# Fitting a minibinder to the surface of VapC

A protein surface that mixes hydrocarbon with charge poses a double problem: a binder must cover the nonpolar side chains while compensating the polar groups for the water they lose. This site on VapC, a tRNA(fMet)-specific endonuclease from Cyanophyceae, presented such a mixture, with leucines lying among hydroxyl groups, an amide and charged side chains. All structures and outcomes described here were computed, and binding was never measured.

Target sequence: MRGDLTRLLCIDTSVWIPYLVPEVYQLQARTLLTEALSLNLRLVSPAFAWAEVGSVLRKKTRLGVITTEEAQGFFEDFCELPIDYIEEEVIRTRTWEIAEQYGLSTLYDAAFLACAEITSAEFWTADAALVRQLTPRPVYLREIGEMNVVI

Starting binder, 92 residues: QRRRDLFRLFALLRHALFGPGRRDKARIREYIESARRVPRGSEDEVRAVVDALAEAIRREDGVVPNLADVEPPEDFDYAEQIAQVERDLARI

Computed backbone of the complex, before any changes:
Amino acid sequence: MRGDLTRLLCIDTSVWIPYLVPEVYQLQARTLLTEALSLNLRLVSPAFAWAEVGSVLRKKTRLGVITTEEAQGFFEDFCELPIDYIEEEVIRTRTWEIAEQYGLSTLYDAAFLACAEITSAEFWTADAALVRQLTPRPVYLREIGEMNVVI
Amino acid sequence: QRRRDLFRLFALLRHALFGPGRRDKARIREYIESARRVPRGSEDEVRAVVDALAEAIRREDGVVPNLADVEPPEDFDYAEQIAQVERDLARI
């Protein structure tokens, strides 16, 4: 129980989105993050994460999934969250190494992994394709789809 | 026992502040004011306030964090944490 309160979480955009927007895995994402926020667990992210979340919300507006007003509200909600953003200088070198190690074509996913590794955080993602690509699986990796939720 | 209930109340206030759903700042302020008065109450009085807040949050959000088995950190300072919640409310 004491270890739960010292956990650091690095949350992927694929988990933040169902936390904000009604989607598959919303129950799991809300279960995880309402607990984390309520317990004041430290949330860490690469410094670009707010832009990535915002970009996904704008894409959902373009696709007609949510209105522009809804997207702005969700973005404002996200920006109020107490996230500790880790500067790129801290993670930059390790990000490149991880991308090389796993053959990742861009650096965005690797930056989240580097952030989690350097801070000793759990990395939570809903992206099953990413999980399959991360072989051997990092010990800090958590897939949201594997959660058991209690009613 | 009392310490766990105070920690649960603190966690519920953070849920009201940062949780999903519509945020009513005036109502959160009332919750904070109630929370400030709690520490001198009996264990039953503390539990009653916690249960009332949890019910209010459930009615609005449908999800309430399950904190019954969580032990507070050794350095948990209720008064300081409530003050931090108030500062966070003012910021947002």

Each variant was made from the parent sequence, meaning the best design up to that point. VapC residues are marked as the target's, and all others belong to the binder.

## 1. p.Gly19Arg + p.Leu53Tyr + p.Asp69Ser + p.Ile92Val

Loop residues Gly19 and Asp69 grazed target Tyr19 and Met1, respectively. The C-terminal Ile92 rested against target Glu80, while Leu53 in helix 3 had no lasting target contact. The variant was expected to be a weaker binder and was dropped. It could not be placed reliably on the target, and no single mutation could be blamed.

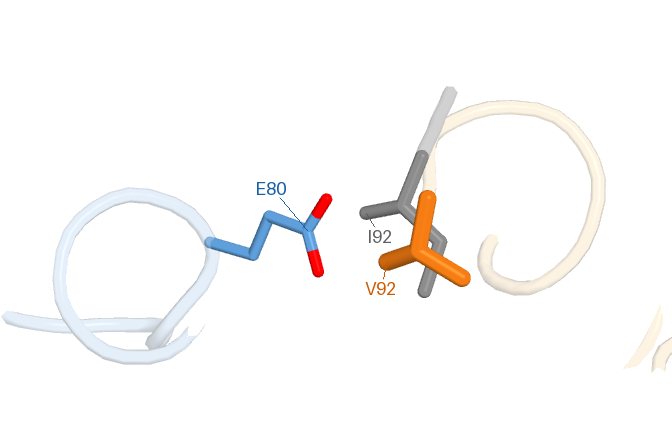
Close-up of p.Ile92Val beside target Glu80, with the old side chain gray, the new one orange and target residues blue. Here and below, any dashes link polar atoms that lie close in one sampled model; the text goes by what most predictions agree on, which may be fewer bonds.

## 2. p.Arg8His + p.Ser34Ala + p.Ala52Arg + p.Leu53Val

These positions, spread over helices 1 to 3, made no consistent contact with VapC. A much stronger binder was expected, and all four mutations entered the parent sequence.

The new side chains also stayed off the target. However, Phe10 now met target Asn40, Asn66 formed a backbone hydrogen bond with target Arg2, and Pro65 moved from target Ser38 to target Thr34. The mutations may together have adjusted how the fold presented its binding face.

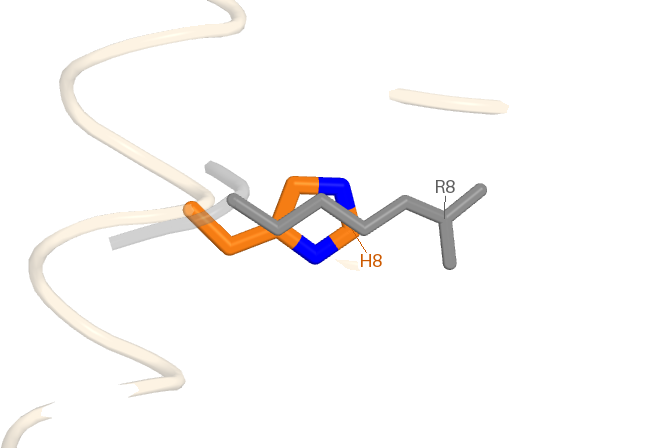
The p.Arg8His site, with no target residue near enough to draw.

## 3. p.Gly19Arg

Gly19, in the loop after helix 1, lightly touched target Tyr19. With arginine there, the design was expected to be a weaker binder, so the parent stood.

Arg19 made equally little contact. Gly21 gained a backbone hydrogen bond with target Asp77 and Pro65 reached target Ser38, but Leu67 left target Ser38 and Leu39, and Val70 left target Arg2. In this background, the losses probably outweighed the gains.

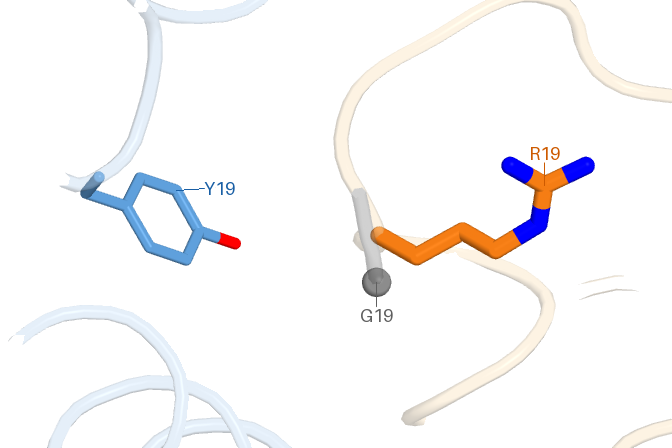
The p.Gly19Arg mutation beside target Tyr19.

## 4. p.Arg14Phe + p.Phe18Tyr + p.Pro20Ala + p.Glu71Asp

Arg14 in helix 1 hydrogen-bonded to the target's Leu37 backbone and Asn40, and lay against target Ser38. Phe18 made a backbone hydrogen bond with target Tyr19 and covered target Leu81 and Pro82. Pro20 met target Tyr19 and Arg30, while Glu71 skimmed target Leu5.

Expected to be a far weaker binder, this variant was discarded. No dependable binding geometry emerged. A phenylalanine side chain cannot donate arginine's hydrogen bonds, a plausible cause, although the other mutations may have contributed.

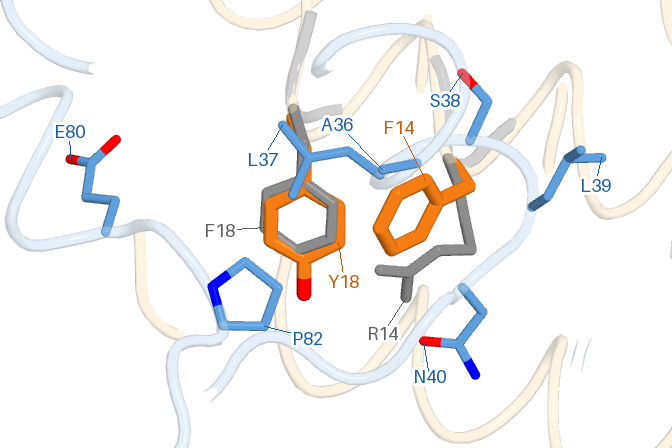
The p.Arg14Phe + p.Phe18Tyr mutations overlaid on the parent's pose, with target residues including Leu37, Ser38, Asn40 and Pro82.

## 5. p.Asp5Arg

Asp5, early in helix 1, had no stable partner on the target. Reversing its charge was expected to give a much weaker binder, and aspartate stayed.

Arg5 found no partner either. Pro65 gained target Ser38, but Phe10, Asn66 and Leu67 lost their respective contacts with target Asn40, Arg2 and Ser38. Another positive charge directly after three arginines may have destabilized the start of the helix, where acidic residues are generally favorable.

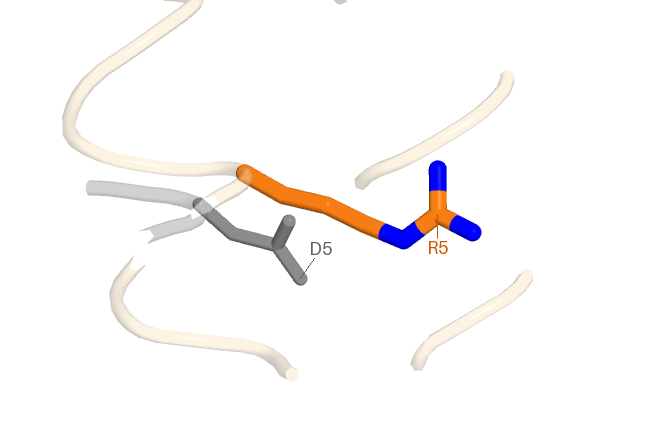
The p.Asp5Arg site, with no target residue within drawing range.

## 6. p.Ile92Leu

Ile92 leaned on target Glu80. Although leucine is its isomer, the variant was expected to be a far weaker binder and was set aside.

Leu92 kept that contact, but the Arg23 salt bridge to target Asp77 disappeared, as did the Asn66 bond to target Arg2 and the Leu67 contact with target Ser38. Altered branching may have changed how the binder sat, though the local contact did not explain so large an effect.

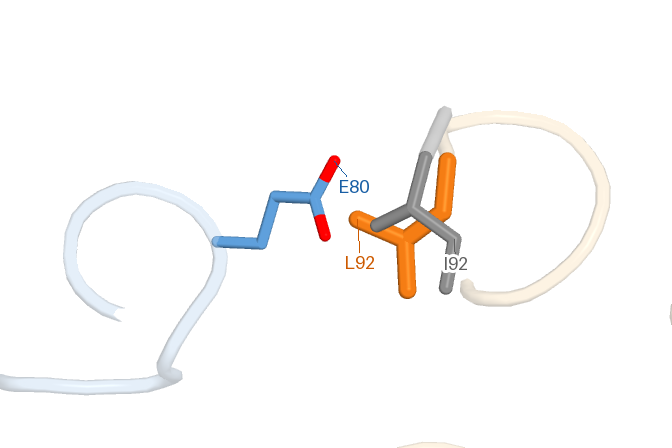
The p.Ile92Leu mutation next to target Glu80.

## 7. p.Ala11Leu + p.Arg23Met + p.Arg91Tyr

Ala11 in helix 1 brushed target Ser38 and Leu39. Loop residue Arg23 formed salt bridges with target Asp77 and Glu80, and Arg91 in helix 4 hydrogen-bonded to the latter's backbone. The expectation was a much weaker binder, and none of the mutations was kept.

The modelled placement was uncertain. Removing two cations from an acidic patch could have been responsible, as could crowding at position 11.

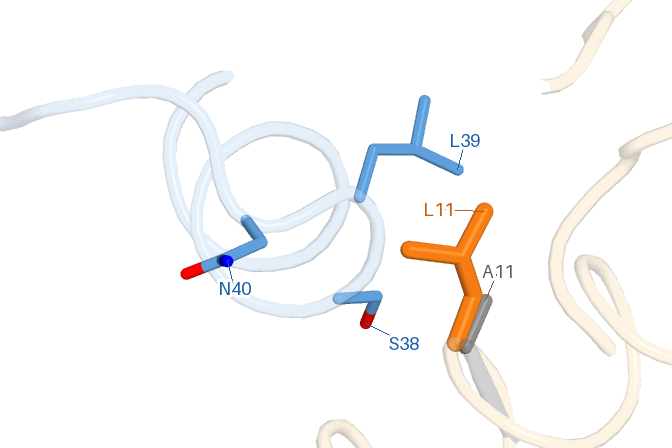
The p.Ala11Leu mutation superimposed on the parent's pose, near target Ser38, Leu39 and Asn40.

## 8. p.Leu6Gln + p.Tyr31Phe + p.Arg40Asp

Leu6 in helix 1, Tyr31 in helix 2 and Arg40 in a loop all lacked persistent target contacts. This combination was expected to be a stronger binder and became the parent sequence.

The replacements did not engage VapC, and Arg23 lost its salt bridge to target Asp77. The contacts therefore left the improvement unexplained.

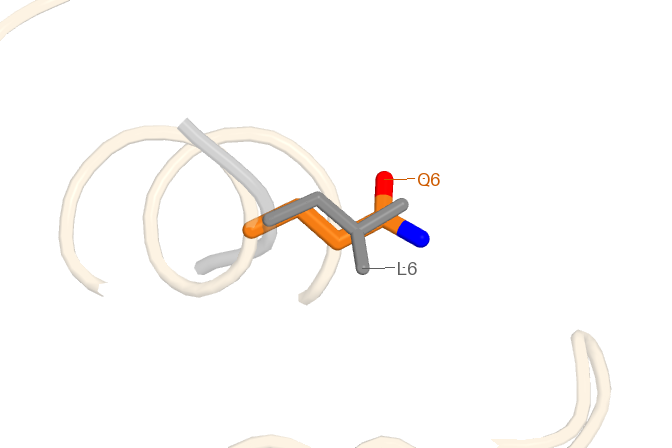
The p.Leu6Gln site, too distant for any target residue to appear.

## 9. p.Leu67Val

From its loop, Leu67 lay across target Ser38 and Leu39. Shortening it was expected to make a far weaker binder, so leucine was retained.

Val67 reached only target Leu39, and Ala68 lost a backbone hydrogen bond with target Arg2, although Arg23 regained target Asp77. Leucine's extra carbon probably let it span the patch and keep the loop seated.

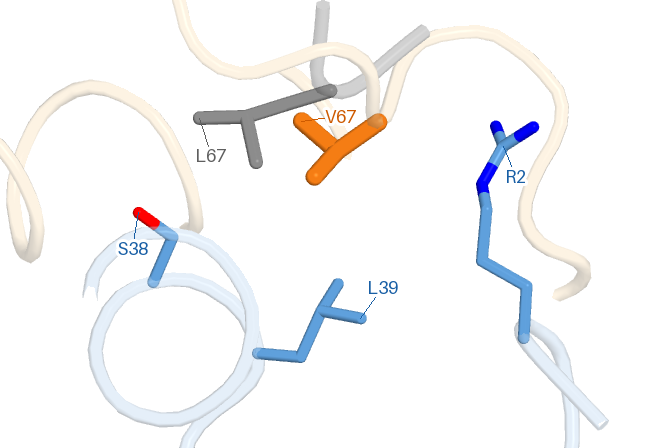
The p.Leu67Val mutation with target Arg2, Ser38 and Leu39.

## 10. p.Arg14Lys

Arg14 bonded to the target's Leu37 backbone and Asn40 while resting on target Ser38. Lysine preserved the charge, yet a much weaker binder was expected, and the parent was kept.

Lys14 only grazed those residues, and the binder shifted. Phe7, Asn66 and Leu67 lost their respective contacts with target Leu5, Arg2 and Leu39. Charge alone was apparently insufficient: arginine's flat guanidinium group can bridge separate hydrogen-bond acceptors more readily than lysine's single amine.

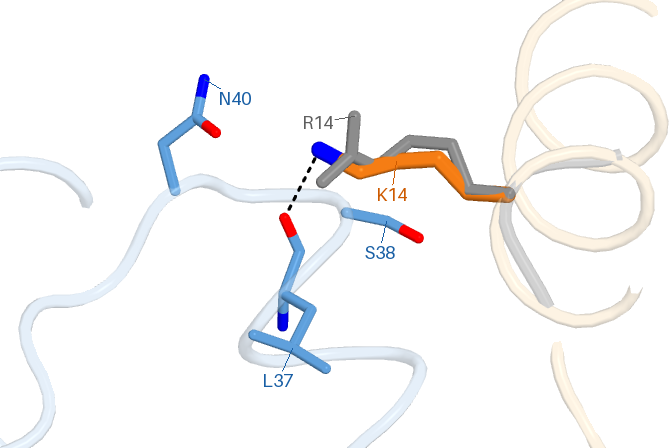
The p.Arg14Lys mutation with target Leu37, Ser38 and Asn40, the parent binder overlaid on the new pose.

## 11. p.Arg14Thr + p.Ala68Asp + p.Val70Leu

Arg14 held target Leu37 and Asn40, Ala68 shared a backbone hydrogen bond with target Arg2, and Val70 nestled against target Arg2, Leu5 and Leu39. The variant was expected to be a far weaker binder and went no further.

Its position on VapC was unresolved. Threonine was probably too short to reproduce arginine's bonds, but its effect could not be separated from those of the loop mutations.

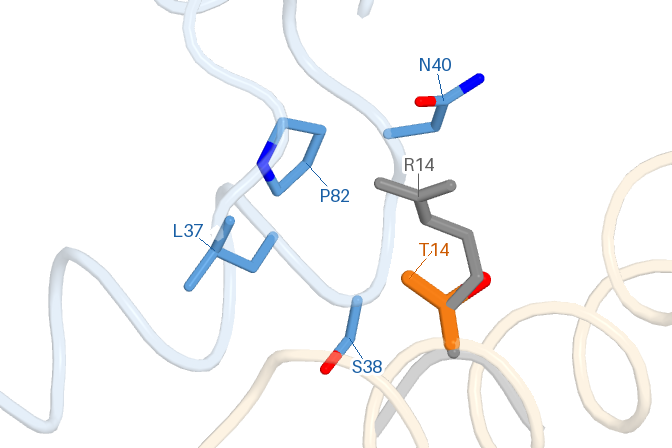
The p.Arg14Thr mutation laid over the parent's pose, with target Leu37, Ser38, Asn40 and Pro82.

## 12. p.Ala11Pro

Ala11 sat against target Ser38. Proline here was expected to yield a much weaker binder and was not adopted.

No trustworthy arrangement of the complex was found. Proline lacks the amide hydrogen needed within a helix, so it probably distorted the segment carrying Phe7, Phe10 and Arg14.

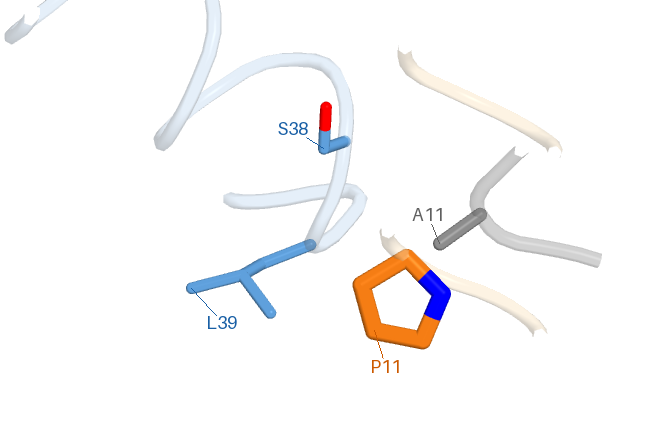
The p.Ala11Pro mutation beside target Ser38 and Leu39.

## 13. p.Gly19Arg

Gly19 still made only glancing contact with target Tyr19, in a parent that now carried the mutations of variant 8. The result was expected to be a stronger binder, and Arg19 was carried forward.

As in variant 3, arginine scarcely touched the tyrosine and Gly21 gained a backbone hydrogen bond with target Asp77. This time no contacts were lost. Replacing flexible glycine may have favored a loop shape that allowed the bond, with a net benefit that depended on the rest of the sequence.

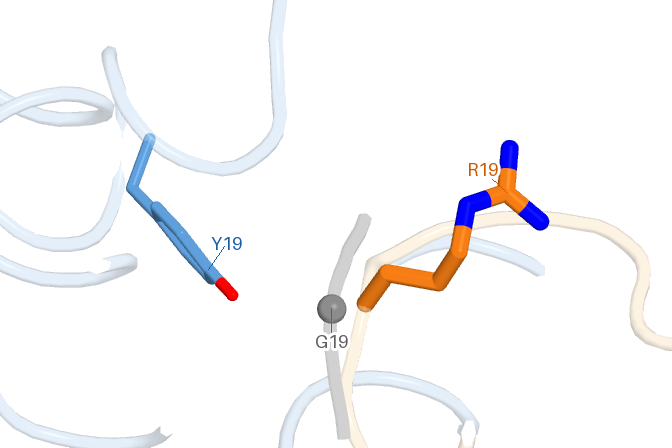
Target Tyr19 alongside the p.Gly19Arg mutation.

## 14. p.Arg59Ala

Arg59 in helix 3 made no sustained contact with VapC. A far weaker binder was expected on trimming it to alanine, so arginine remained.

Ala59 also stayed clear of the target, and the unchanged contacts offered no explanation. Arg59 may have supported the binder's own fold.

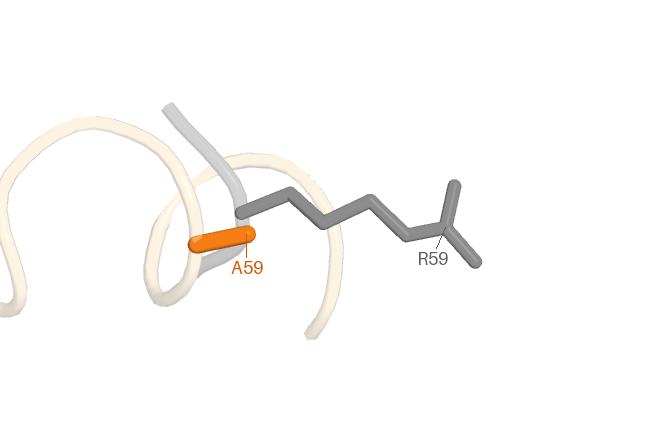
The p.Arg59Ala site, with no target residue close enough to show.

## 15. p.Asn66Tyr + p.Glu71Tyr + p.Ile92His

Asn66 had a backbone hydrogen bond with target Arg2, Glu71 just reached target Leu5, and Ile92 adjoined target Glu80. This variant was rejected because it was expected to be a much weaker binder.

Tyr66 lay against target Arg2 without the bond, while Tyr71 and His92 kept their predecessors' contacts. Pro65 replaced Leu67 on target Ser38, and Val70 lost target Leu5. Bulky rings may have displaced the loop, although variant 6 suggested that losing Ile92 could also have mattered.

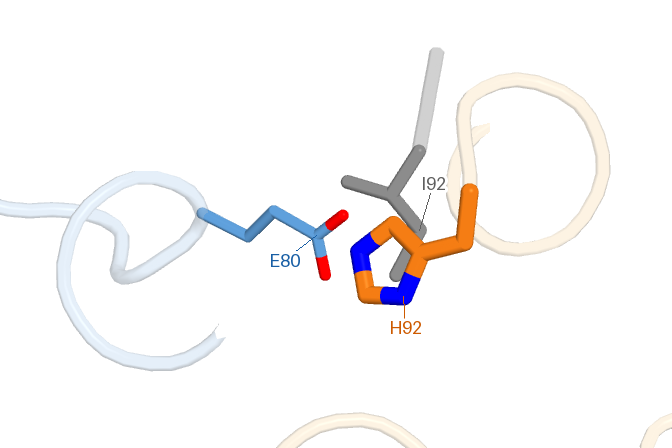
The p.Ile92His mutation against target Glu80.

## 16. p.Asn66Ser

Asn66 was linked to target Arg2 by a backbone hydrogen bond. With serine, the design was expected to be neither a stronger nor a weaker binder to any clear degree, and the parent was retained.

Ser66 preserved the bond, suggesting that a small polar residue could maintain the required backbone geometry.

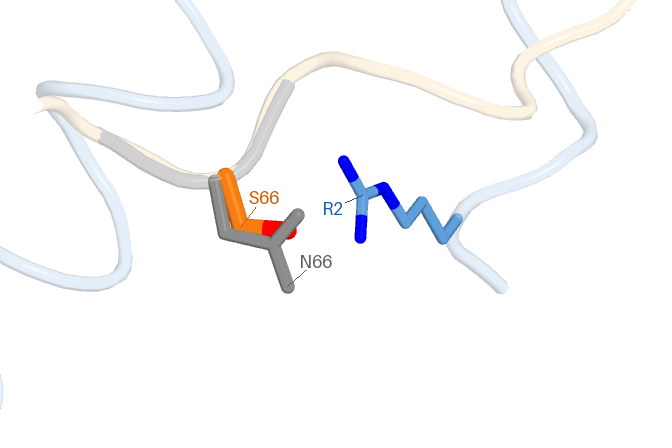
The p.Asn66Ser mutation near target Arg2.

## The best design and what the predictions favor

Variant 13 was the best overall. It had a confidently modelled interface and was expected to be a far stronger binder than the starting design. It carried p.Leu6Gln + p.Arg8His + p.Gly19Arg + p.Tyr31Phe + p.Ser34Ala + p.Arg40Asp + p.Ala52Arg + p.Leu53Val.

Final sequence: QRRRDQFHLFALLRHALFRPGRRDKARIREFIEAARRVPDGSEDEVRAVVDRVAEAIRREDGVVPNLADVEPPEDFDYAEQIAQVERDLARI

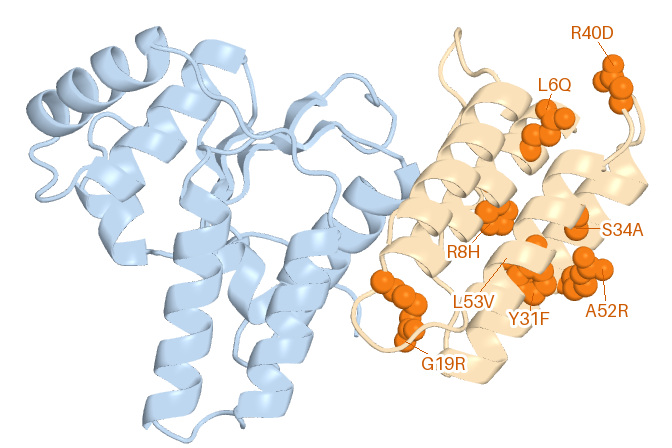
The final complex, with the target pale blue, the binder pale orange and side chains that differ from the start as orange spheres.

The predictions favor arginine at position 14, bridging the target's Leu37 backbone and Asn40 from an unbroken helix with a small Ala11. Around it they favor nonpolar cover: Phe7, Val70 and Pro73 over the patch formed by target Leu5 and Leu39, and a full-length Leu67 across target Ser38 and Leu39. Phe10, Phe18, Pro20 and Pro65 extended that cover to target Asn40, Pro82, Tyr19 and Thr34, respectively.

At the charged parts of the site, they favor Arg23 and Ile92 against target Glu80, along with loops that allow backbone hydrogen bonds between Gly21 and target Asp77 and between position 66, as asparagine or serine, and target Arg2.

They disfavor replacing Arg14 even with lysine, putting proline at position 11, shortening Leu67 or exchanging Ile92 for leucine. They also argue against treating positions outside the interface as free to change: every predicted gain came from mutations with little or no target contact, as did the large losses at Asp5 and Arg59.